Side-chain choices for a nanobody against a mycobacterial dehydratase

The nanobody covers a mostly helical surface on the putative pterin-4-alpha-carbinolamine dehydratase from Mycobacterium, where hydrophobic side chains lie among charged ones, and also meets the target's N-terminal segment. All structures and binding outcomes here are computed, not measured.

Target sequence: MTVSTPEQHEQRASHDASEGKHNVCQGRLAALADAAVSEKLGALPGWQLLDMRLSRAFQCTNFDQSIDFMNRVASIANDINHHPDIAVLDKRSVRVTAWTRKLGYLTDIDFDLAASVEAMYATEFADRPAR

Starting nanobody: QLQLVETGGGLVKPGGSLRLSCVVSGFNINFYAMAWVRQAPGKELEWVSTIIAAAGTTYYEDSVRGRFTISTDNAKNTLYLQMSSLKPEDTAVYYCARAYPLSPTDIESASPWGQGTQVTVSS

Folding the sequences together gives this model.
């Protein structure tokens, strides 16, 4: 497979200029087949498919930590220009739900978001994981 | 806003060593996979190595395994590539790029990229 140079990636992304932020590669905007969804979901323990959306609840120690976690998810969402639903429930549960609204289903970007949220949780919040 | 800056390239004799650095600003490298990718003159981009710091996982292309070591310094938000036993075929521009943990060796999905640093291995 031929792989584009870094300049070619940036030039193609800028053509789609809707927000001026990083745009994903072409293949990452395609709706995933169910087999691909099942495989990718298997790589994300704790995430589930709810109503055709990728979702997980994270348990935090108190309300302030829940807000901190929500802000970290928001930071990742802004970095990759893909925004999930984020809800603080019952003070200490934060549910993150991702799908690609334009397509009404899942793309690679939804799974990239989920994996980065997991990495952030493991790095900054998992000193004593809530159960 | 997002910035990756590679340094540490240069001219080195076969068998020599270099350490490349990639200083990242605008995002936390621990939330992503971070990769080194190289391009020899007239050749296509070739994935070299990836680290997922949060998982403690490293990946290497076969021809560099055992000679190159990828690492991070989380406090400095910096990615490294320690290159040893360098060969003329390692001559290339080396880029650092942000990748994603579920696609750690897929350079087509990687973004953003640094400007690159030249490594030349020659007698």
């Amino acid at each position: 497979m031929t792989v584009s140079t870094p300049e070619q990636h940036e030039q193609r992304a800028s053509h789609d200029a809707s927000e001026g932020k990083h745009n994903v590669c072409q293949g990452r905007l395609a709706a995933l087949a169910d087999a691909a969804v099942s495989e990718k979901l298997g790589a994300l323990p704790g995430w589930q498919l709810l109503d055709m959306r990728l979702s997980r609840a994270f348990q935090c120690t108190n309300f302030d930590q829940s807000i901190d976690f929500m802000n970290r998810v928001a930071s990742i969402a802004n970095d990759i220009n893909h925004h999930p639903d984020i809800a603080v429930l019952d003070k200490r549960s934060v549910r993150v739900t991702a799908w690609t609204r334009k397509l009404g289903y899942l793309t690679d970007i939804d799974f990239d978001l989920a994996a980065s949220v997991e990495a952030m949780y493991a790095t900054e919040f998992a000193d004593r994981p809530a159960r | 806003q997002l910035q990756l800056v590679e340094t540490g390239g240069g001219l080195v004799k076969p068998g020599g060593s270099l350490r490349l650095s990639c200083v990242v600003s605008g995002f936390n490298i621990n939330f992503y996979a971070m990769a080194w990718v190289r391009q020899a003159p007239g050749k296509e981009l070739e994935w070299v190595s990836t680290i997922i710091a949060a998982a403690g996982t490293t990946y290497y292309e076969d021809s560099v395994r055992g000679r190159f070591t990828i690492s991070t310094d989380n406090a400095k938000n910096t990615l490294y590539l320690q290159m040893s036993s360098l060969k003329p075929e390692d001559t290339a521009v080396y880029y650092c790029a942000r990748a994603y943990p579920l696609s750690p060796t897929d350079i087509e999905s990687a973004s953003p990229w640094g400007q690159g640093t030249q490594v030349t291995v020659s007698s």

Numbering runs sequentially along each chain and follows no antibody scheme. Each trial mutates the parent sequence, meaning the best nanobody so far.

Trial 1 changes Y to N at position 100, in CDR3, and is predicted to be very damaging. The tyrosine lies against target R28, I80 and D112, a spread that the short asparagine probably cannot cover. The variant has no reliable modelled pose, so its own contacts are unknown.

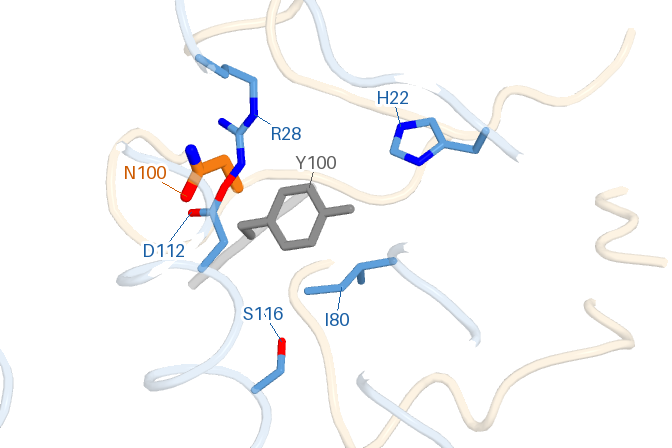
Y (gray) to N (orange) at position 100, overlaid on the parent's pose, with target H22, R28, I80, D112 and S116 in blue. In every panel, a dashed line is a polar contact in that particular model; only those that persist from model to model count as bonds in the text.

In trial 2, A to G at position 54 in CDR2 ranks far worse. The alanine's methyl group touches target A119, and without it the nanobody cannot be placed with confidence. Lost packing and a more flexible loop may both contribute.

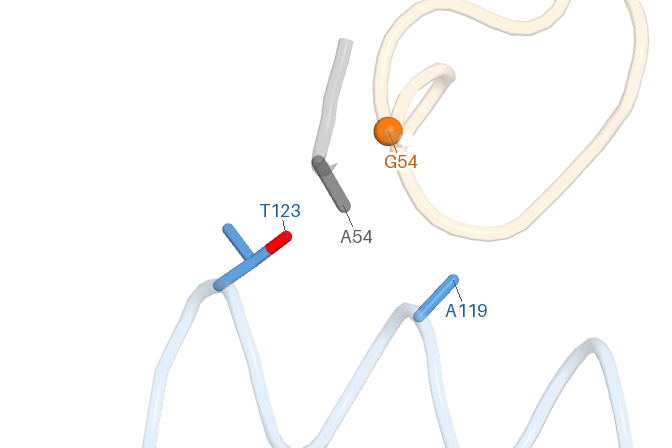
A to G at position 54, near target A119 and T123.

Trial 3 mutates S to D at position 109 in CDR3, and computed binding goes down sharply. The serine rests against target R28 and hydrogen-bonds to it. Aspartate might seem a natural partner for arginine, yet no convincing complex forms, perhaps because the larger, charged group fits poorly.

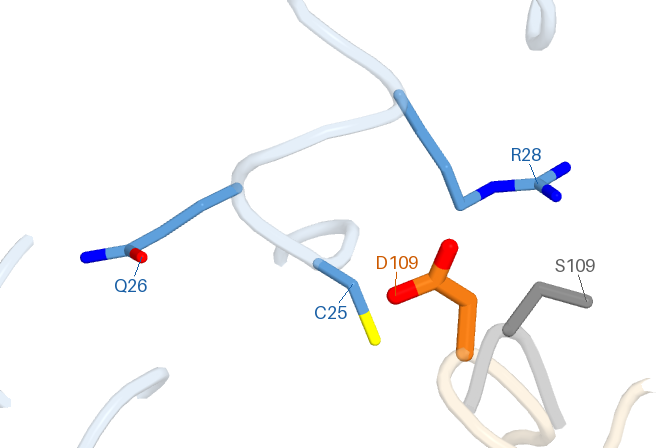
S to D at position 109, overlaid near target C25, Q26 and R28.

With F to S at position 31 in CDR1, trial 4 scores far below the parent sequence. The phenylalanine ring contacts target I76, M120 and E124, while its backbone hydrogen-bonds to target S116. Serine leaves the pose uncertain, probably because it offers so little nonpolar surface.

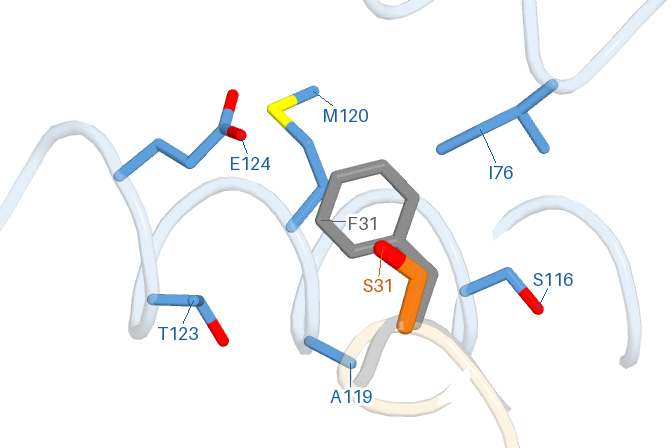
F to S at position 31, overlaid near target I76, M120 and E124.

Trial 5, P to L at position 101 in CDR3, is predicted to be very harmful. Proline sits on target A115 and restricts the loop's backbone. Leucine yields no dependable pose, suggesting that hydrophobicity cannot replace that compact, rigid shape.

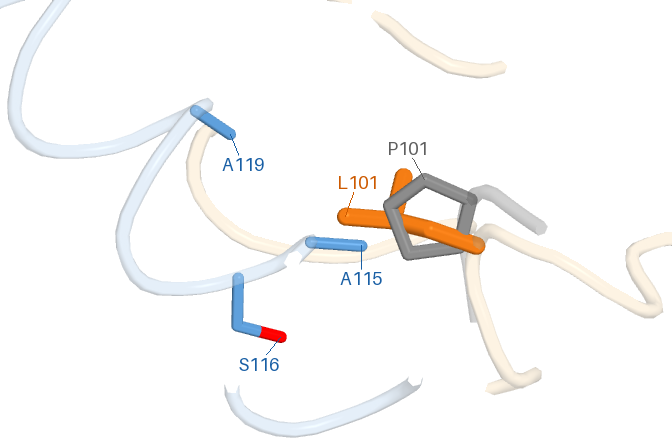
P to L at position 101, near target A115, S116 and A119.

Trial 6 changes F to Y at position 31 and is predicted to be advantageous. Tyrosine keeps the packing against target I76, M120 and E124 and the backbone bond to S116, and adds hydrogen bonds to target R72 and E124. Its hydroxyl appears to reach the charged rim of a hydrophobic patch. This variant becomes the parent sequence.

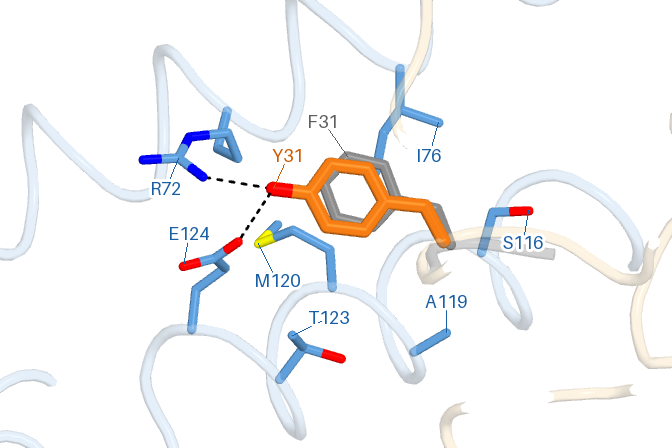
F to Y at position 31, near target R72, I76, M120 and E124.

Trial 7 repeats Y to N at position 100 in the new parent sequence and ranks far worse. The tyrosine here contacts target I80 and D112, and asparagine again gives no trustworthy pose. The gain in CDR1 does not compensate.

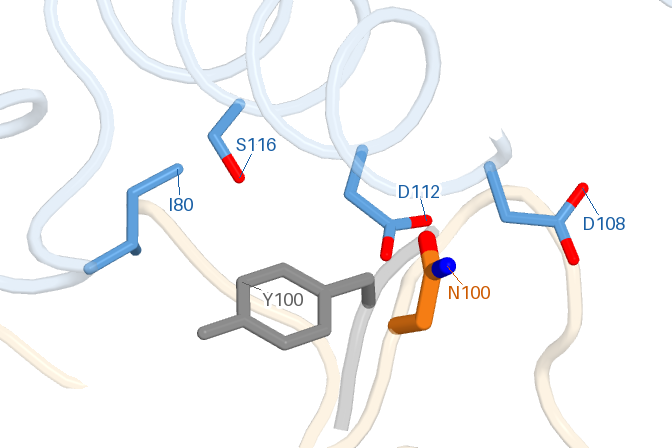
Y to N at position 100, overlaid near target I80, D112 and S116.

In trial 8, Y to R at position 31 sends computed binding far down. Arginine could in principle pair with target E124, but no reliable complex emerges. It gives up the ring that covers target I76 and M120, and its charge may be repelled by target R72.

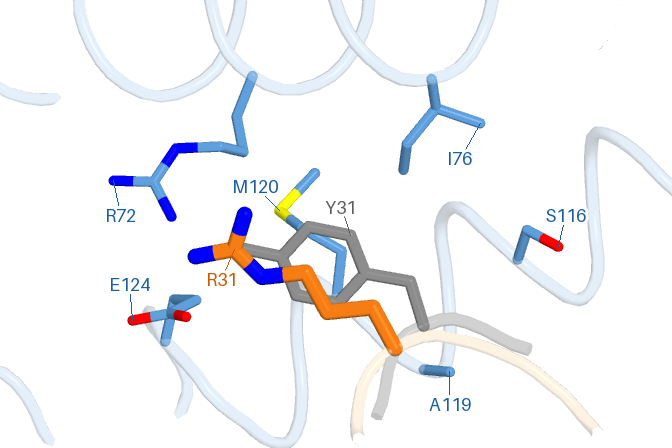
Y to R at position 31, overlaid near target R72, I76, M120 and E124.

Trial 9, Y to L at position 31, scores far below the parent sequence. Leucine cannot make the side-chain hydrogen bonds to target R72 and E124, and the pose is unresolved. Since phenylalanine holds a pose without those bonds, the missing broad, flat ring is the likelier cause.

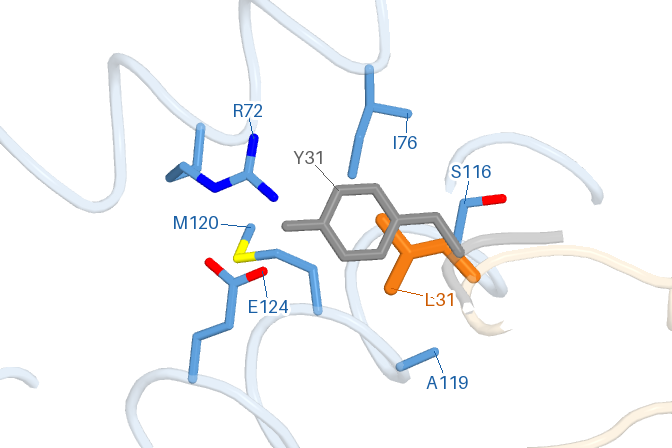
Y to L at position 31, near target R72, I76, M120 and E124.

Y to H at position 100, in trial 10, is predicted to be severely damaging. Histidine retains a ring, but the nanobody has no credible placement. A smaller, more polar ring seems a poor substitute for tyrosine against target I80 and D112.

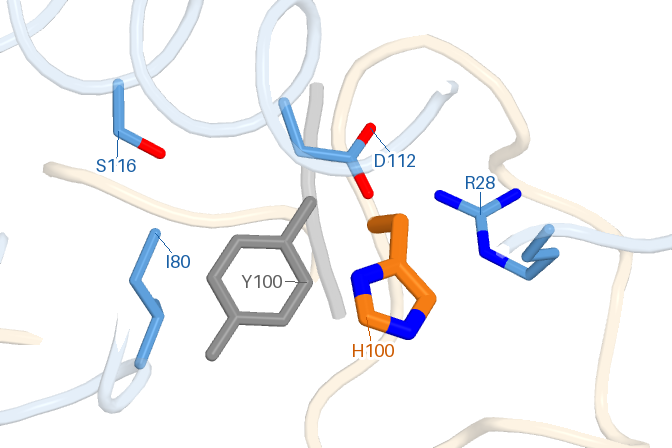
Y to H at position 100, near target R28, I80 and D112.

Trial 11 mutates Y to W at position 31 and is predicted to be tolerated, ranking about level. Tryptophan preserves the packing and the hydrogen bonds to target S116 and E124, but leans on target R72 instead of hydrogen-bonding to it. This supports a preference for a large aromatic with a polar group. The parent sequence keeps tyrosine.

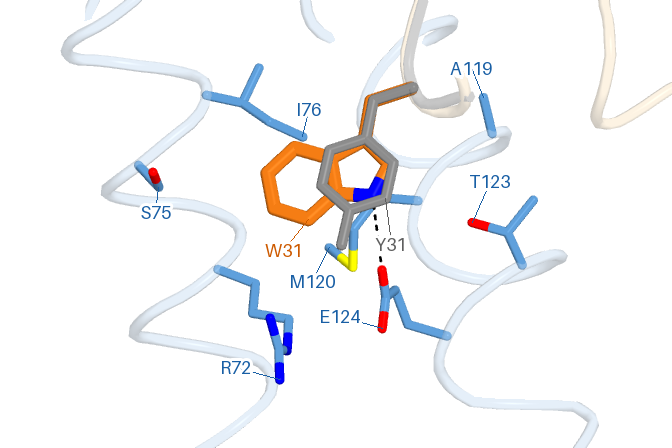
Y to W at position 31, near target R72, I76, M120 and E124.

Trial 12 changes A to M at position 110 in CDR3 and scores above the parent sequence. Alanine's backbone hydrogen bond to target H9 disappears, and methionine only grazes target E10, so local contacts do not explain the gain. Elsewhere, nanobody framework residues Q39 and E44 gain hydrogen bonds to the backbone of target S4, and E44 meets target V3. The benefit may therefore be indirect, and the mutation is carried forward.

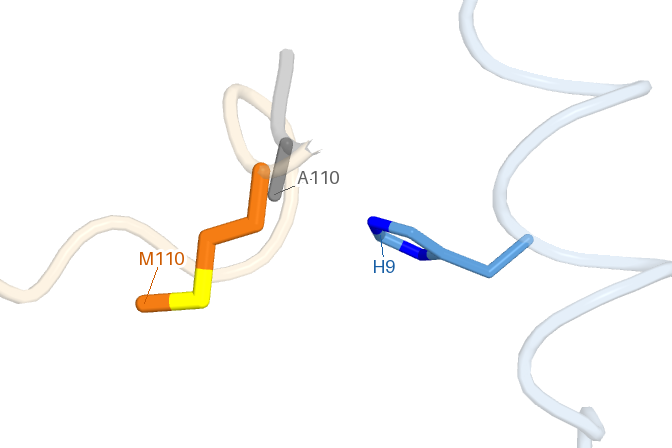
A to M at position 110, near target H9.

In trial 13, Y to N at position 100 is applied with M110 in place, and computed binding drops steeply. With no ring to lie against target I80 and D112, the pose is again unreliable. The parent's added framework contacts apparently do not make this tyrosine dispensable.

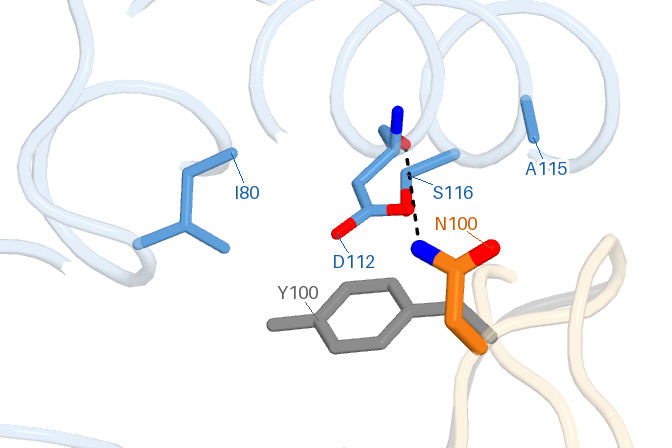
Y to N at position 100, near target I80, D112, A115 and S116.

Trial 14, E to Y at position 108 in CDR3, is predicted to be harmless but brings no gain. Both residues pack against target H9, although the backbone hydrogen bond to it is lost. Negative charge seems optional here, and the mutation is not kept.

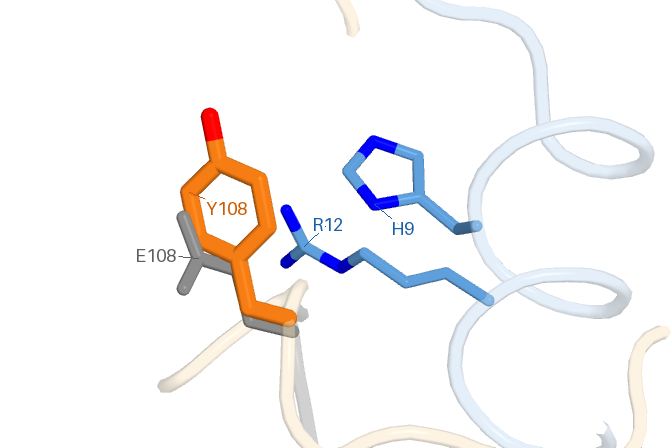
E to Y at position 108, near target H9 and R12.

Trial 15 changes Y to H at position 32 in CDR1 and ranks far worse. Tyrosine hydrogen-bonds to target D79 while touching target I80 and S116. Histidine may be too short to do both jobs, and its variant cannot be positioned reliably.

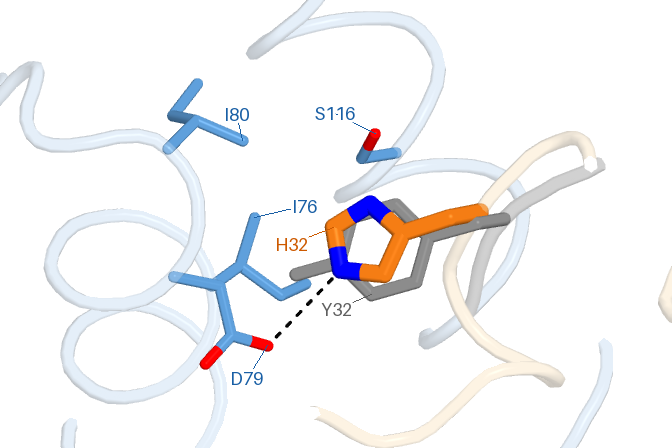
Y to H at position 32, near target I76, D79, I80 and S116.

With A to V at position 54, trial 16 leaves computed binding about unchanged. Valine keeps the contact with target A119 and reaches A122. Nanobody Y31 also picks up target T123, and nanobody R98 hydrogen-bonds to the backbone of target D79. Extra contacts need not improve a ranking, and alanine stays.

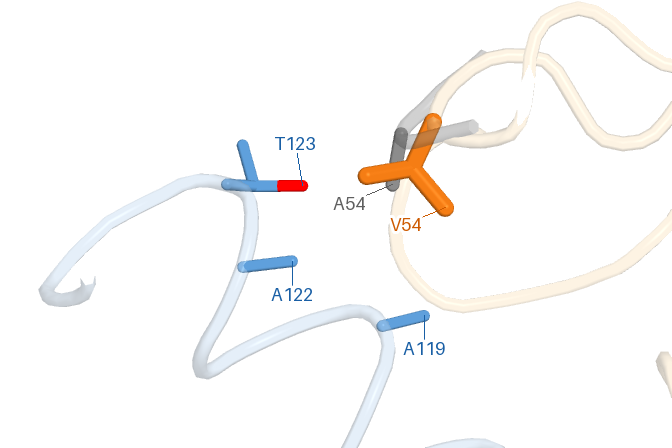
A to V at position 54, near target A119, A122 and T123.

Trial 17 mutates P to Q at position 101 and is predicted to be highly damaging. Glutamine still touches target A115 and even adds a hydrogen bond to its backbone, so the contacts do not account for the loss. Together with the leucine result, this suggests that proline matters for the shape of CDR3.

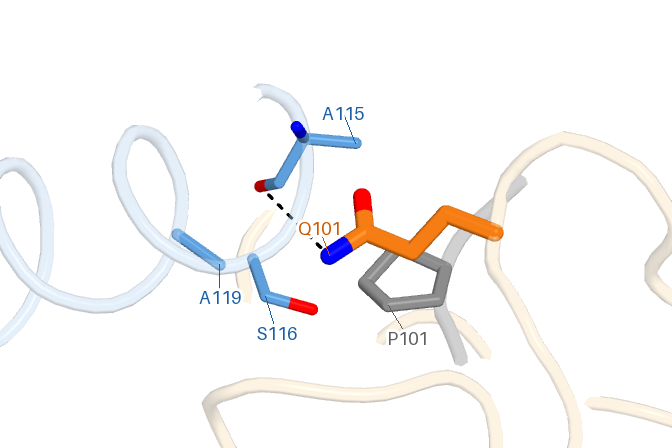
P to Q at position 101, near target A115, S116 and A119.

In trial 18, G to D at position 26 in CDR1 is predicted to be helpful. Either residue only brushes target D79, and the contacts change elsewhere. Nanobody Y32 now packs against target D79 and nanobody R98 hydrogen-bonds to that residue's backbone, while nanobody Y31 loses its backbone bond to target S116. Replacing a flexible glycine may settle the loop differently. The mutation is kept.

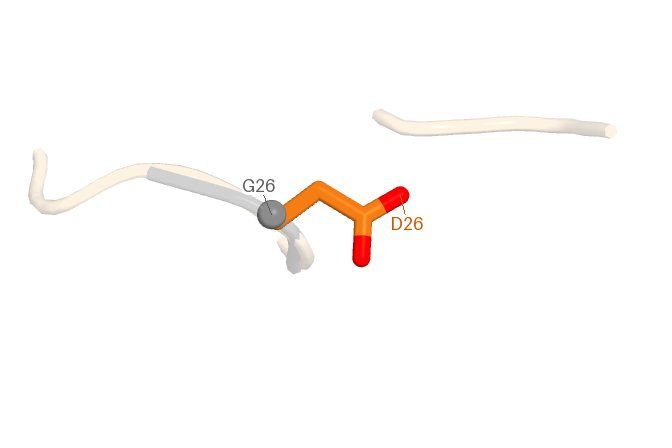
G to D at position 26, with no target residue close enough to draw.

The best design combines F to Y at position 31, A to M at position 110 and G to D at position 26. It ranks far better than the start, and its interface is predicted with confidence.

Final nanobody: QLQLVETGGGLVKPGGSLRLSCVVSDFNINYYAMAWVRQAPGKELEWVSTIIAAAGTTYYEDSVRGRFTISTDNAKNTLYLQMSSLKPEDTAVYYCARAYPLSPTDIESMSPWGQGTQVTVSS

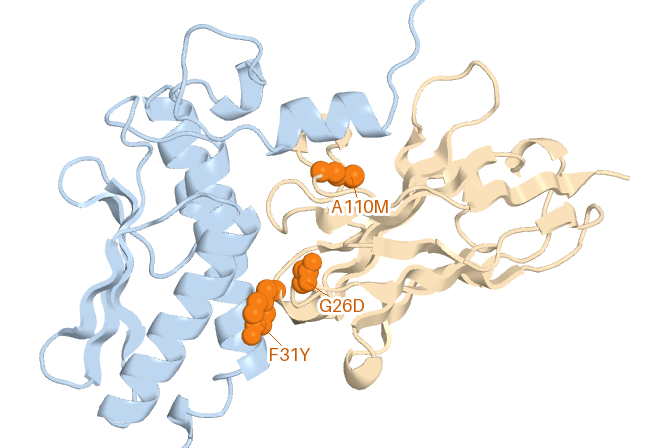
The final complex, with the target pale blue, the nanobody pale orange and the side chains that differ from the start as orange spheres.

For this target, the predictions favor large aromatics over the patch formed by its I76, I80 and M120. Nanobody position 31 does best with tyrosine or tryptophan, which combine packing with hydrogen bonding at the charged rim. Positions 32 and 100 favor tyrosine, 101 proline, 109 serine, and 54 alanine or valine. Methionine at 110 and aspartate at 26 appear to help indirectly, while 108 accepts glutamate or tyrosine. The modelled interface also includes nanobody L102 against target L44, F111 and A115, and framework contacts with the target's N-terminal segment, though no trial mutates those nanobody positions.

The predictions argue against trading the nanobody's aromatics for smaller or nonaromatic side chains, and against glycine at 54, leucine or glutamine at 101, and aspartate at 109. An opposite charge nearby on the target is not enough reason to introduce a charged residue.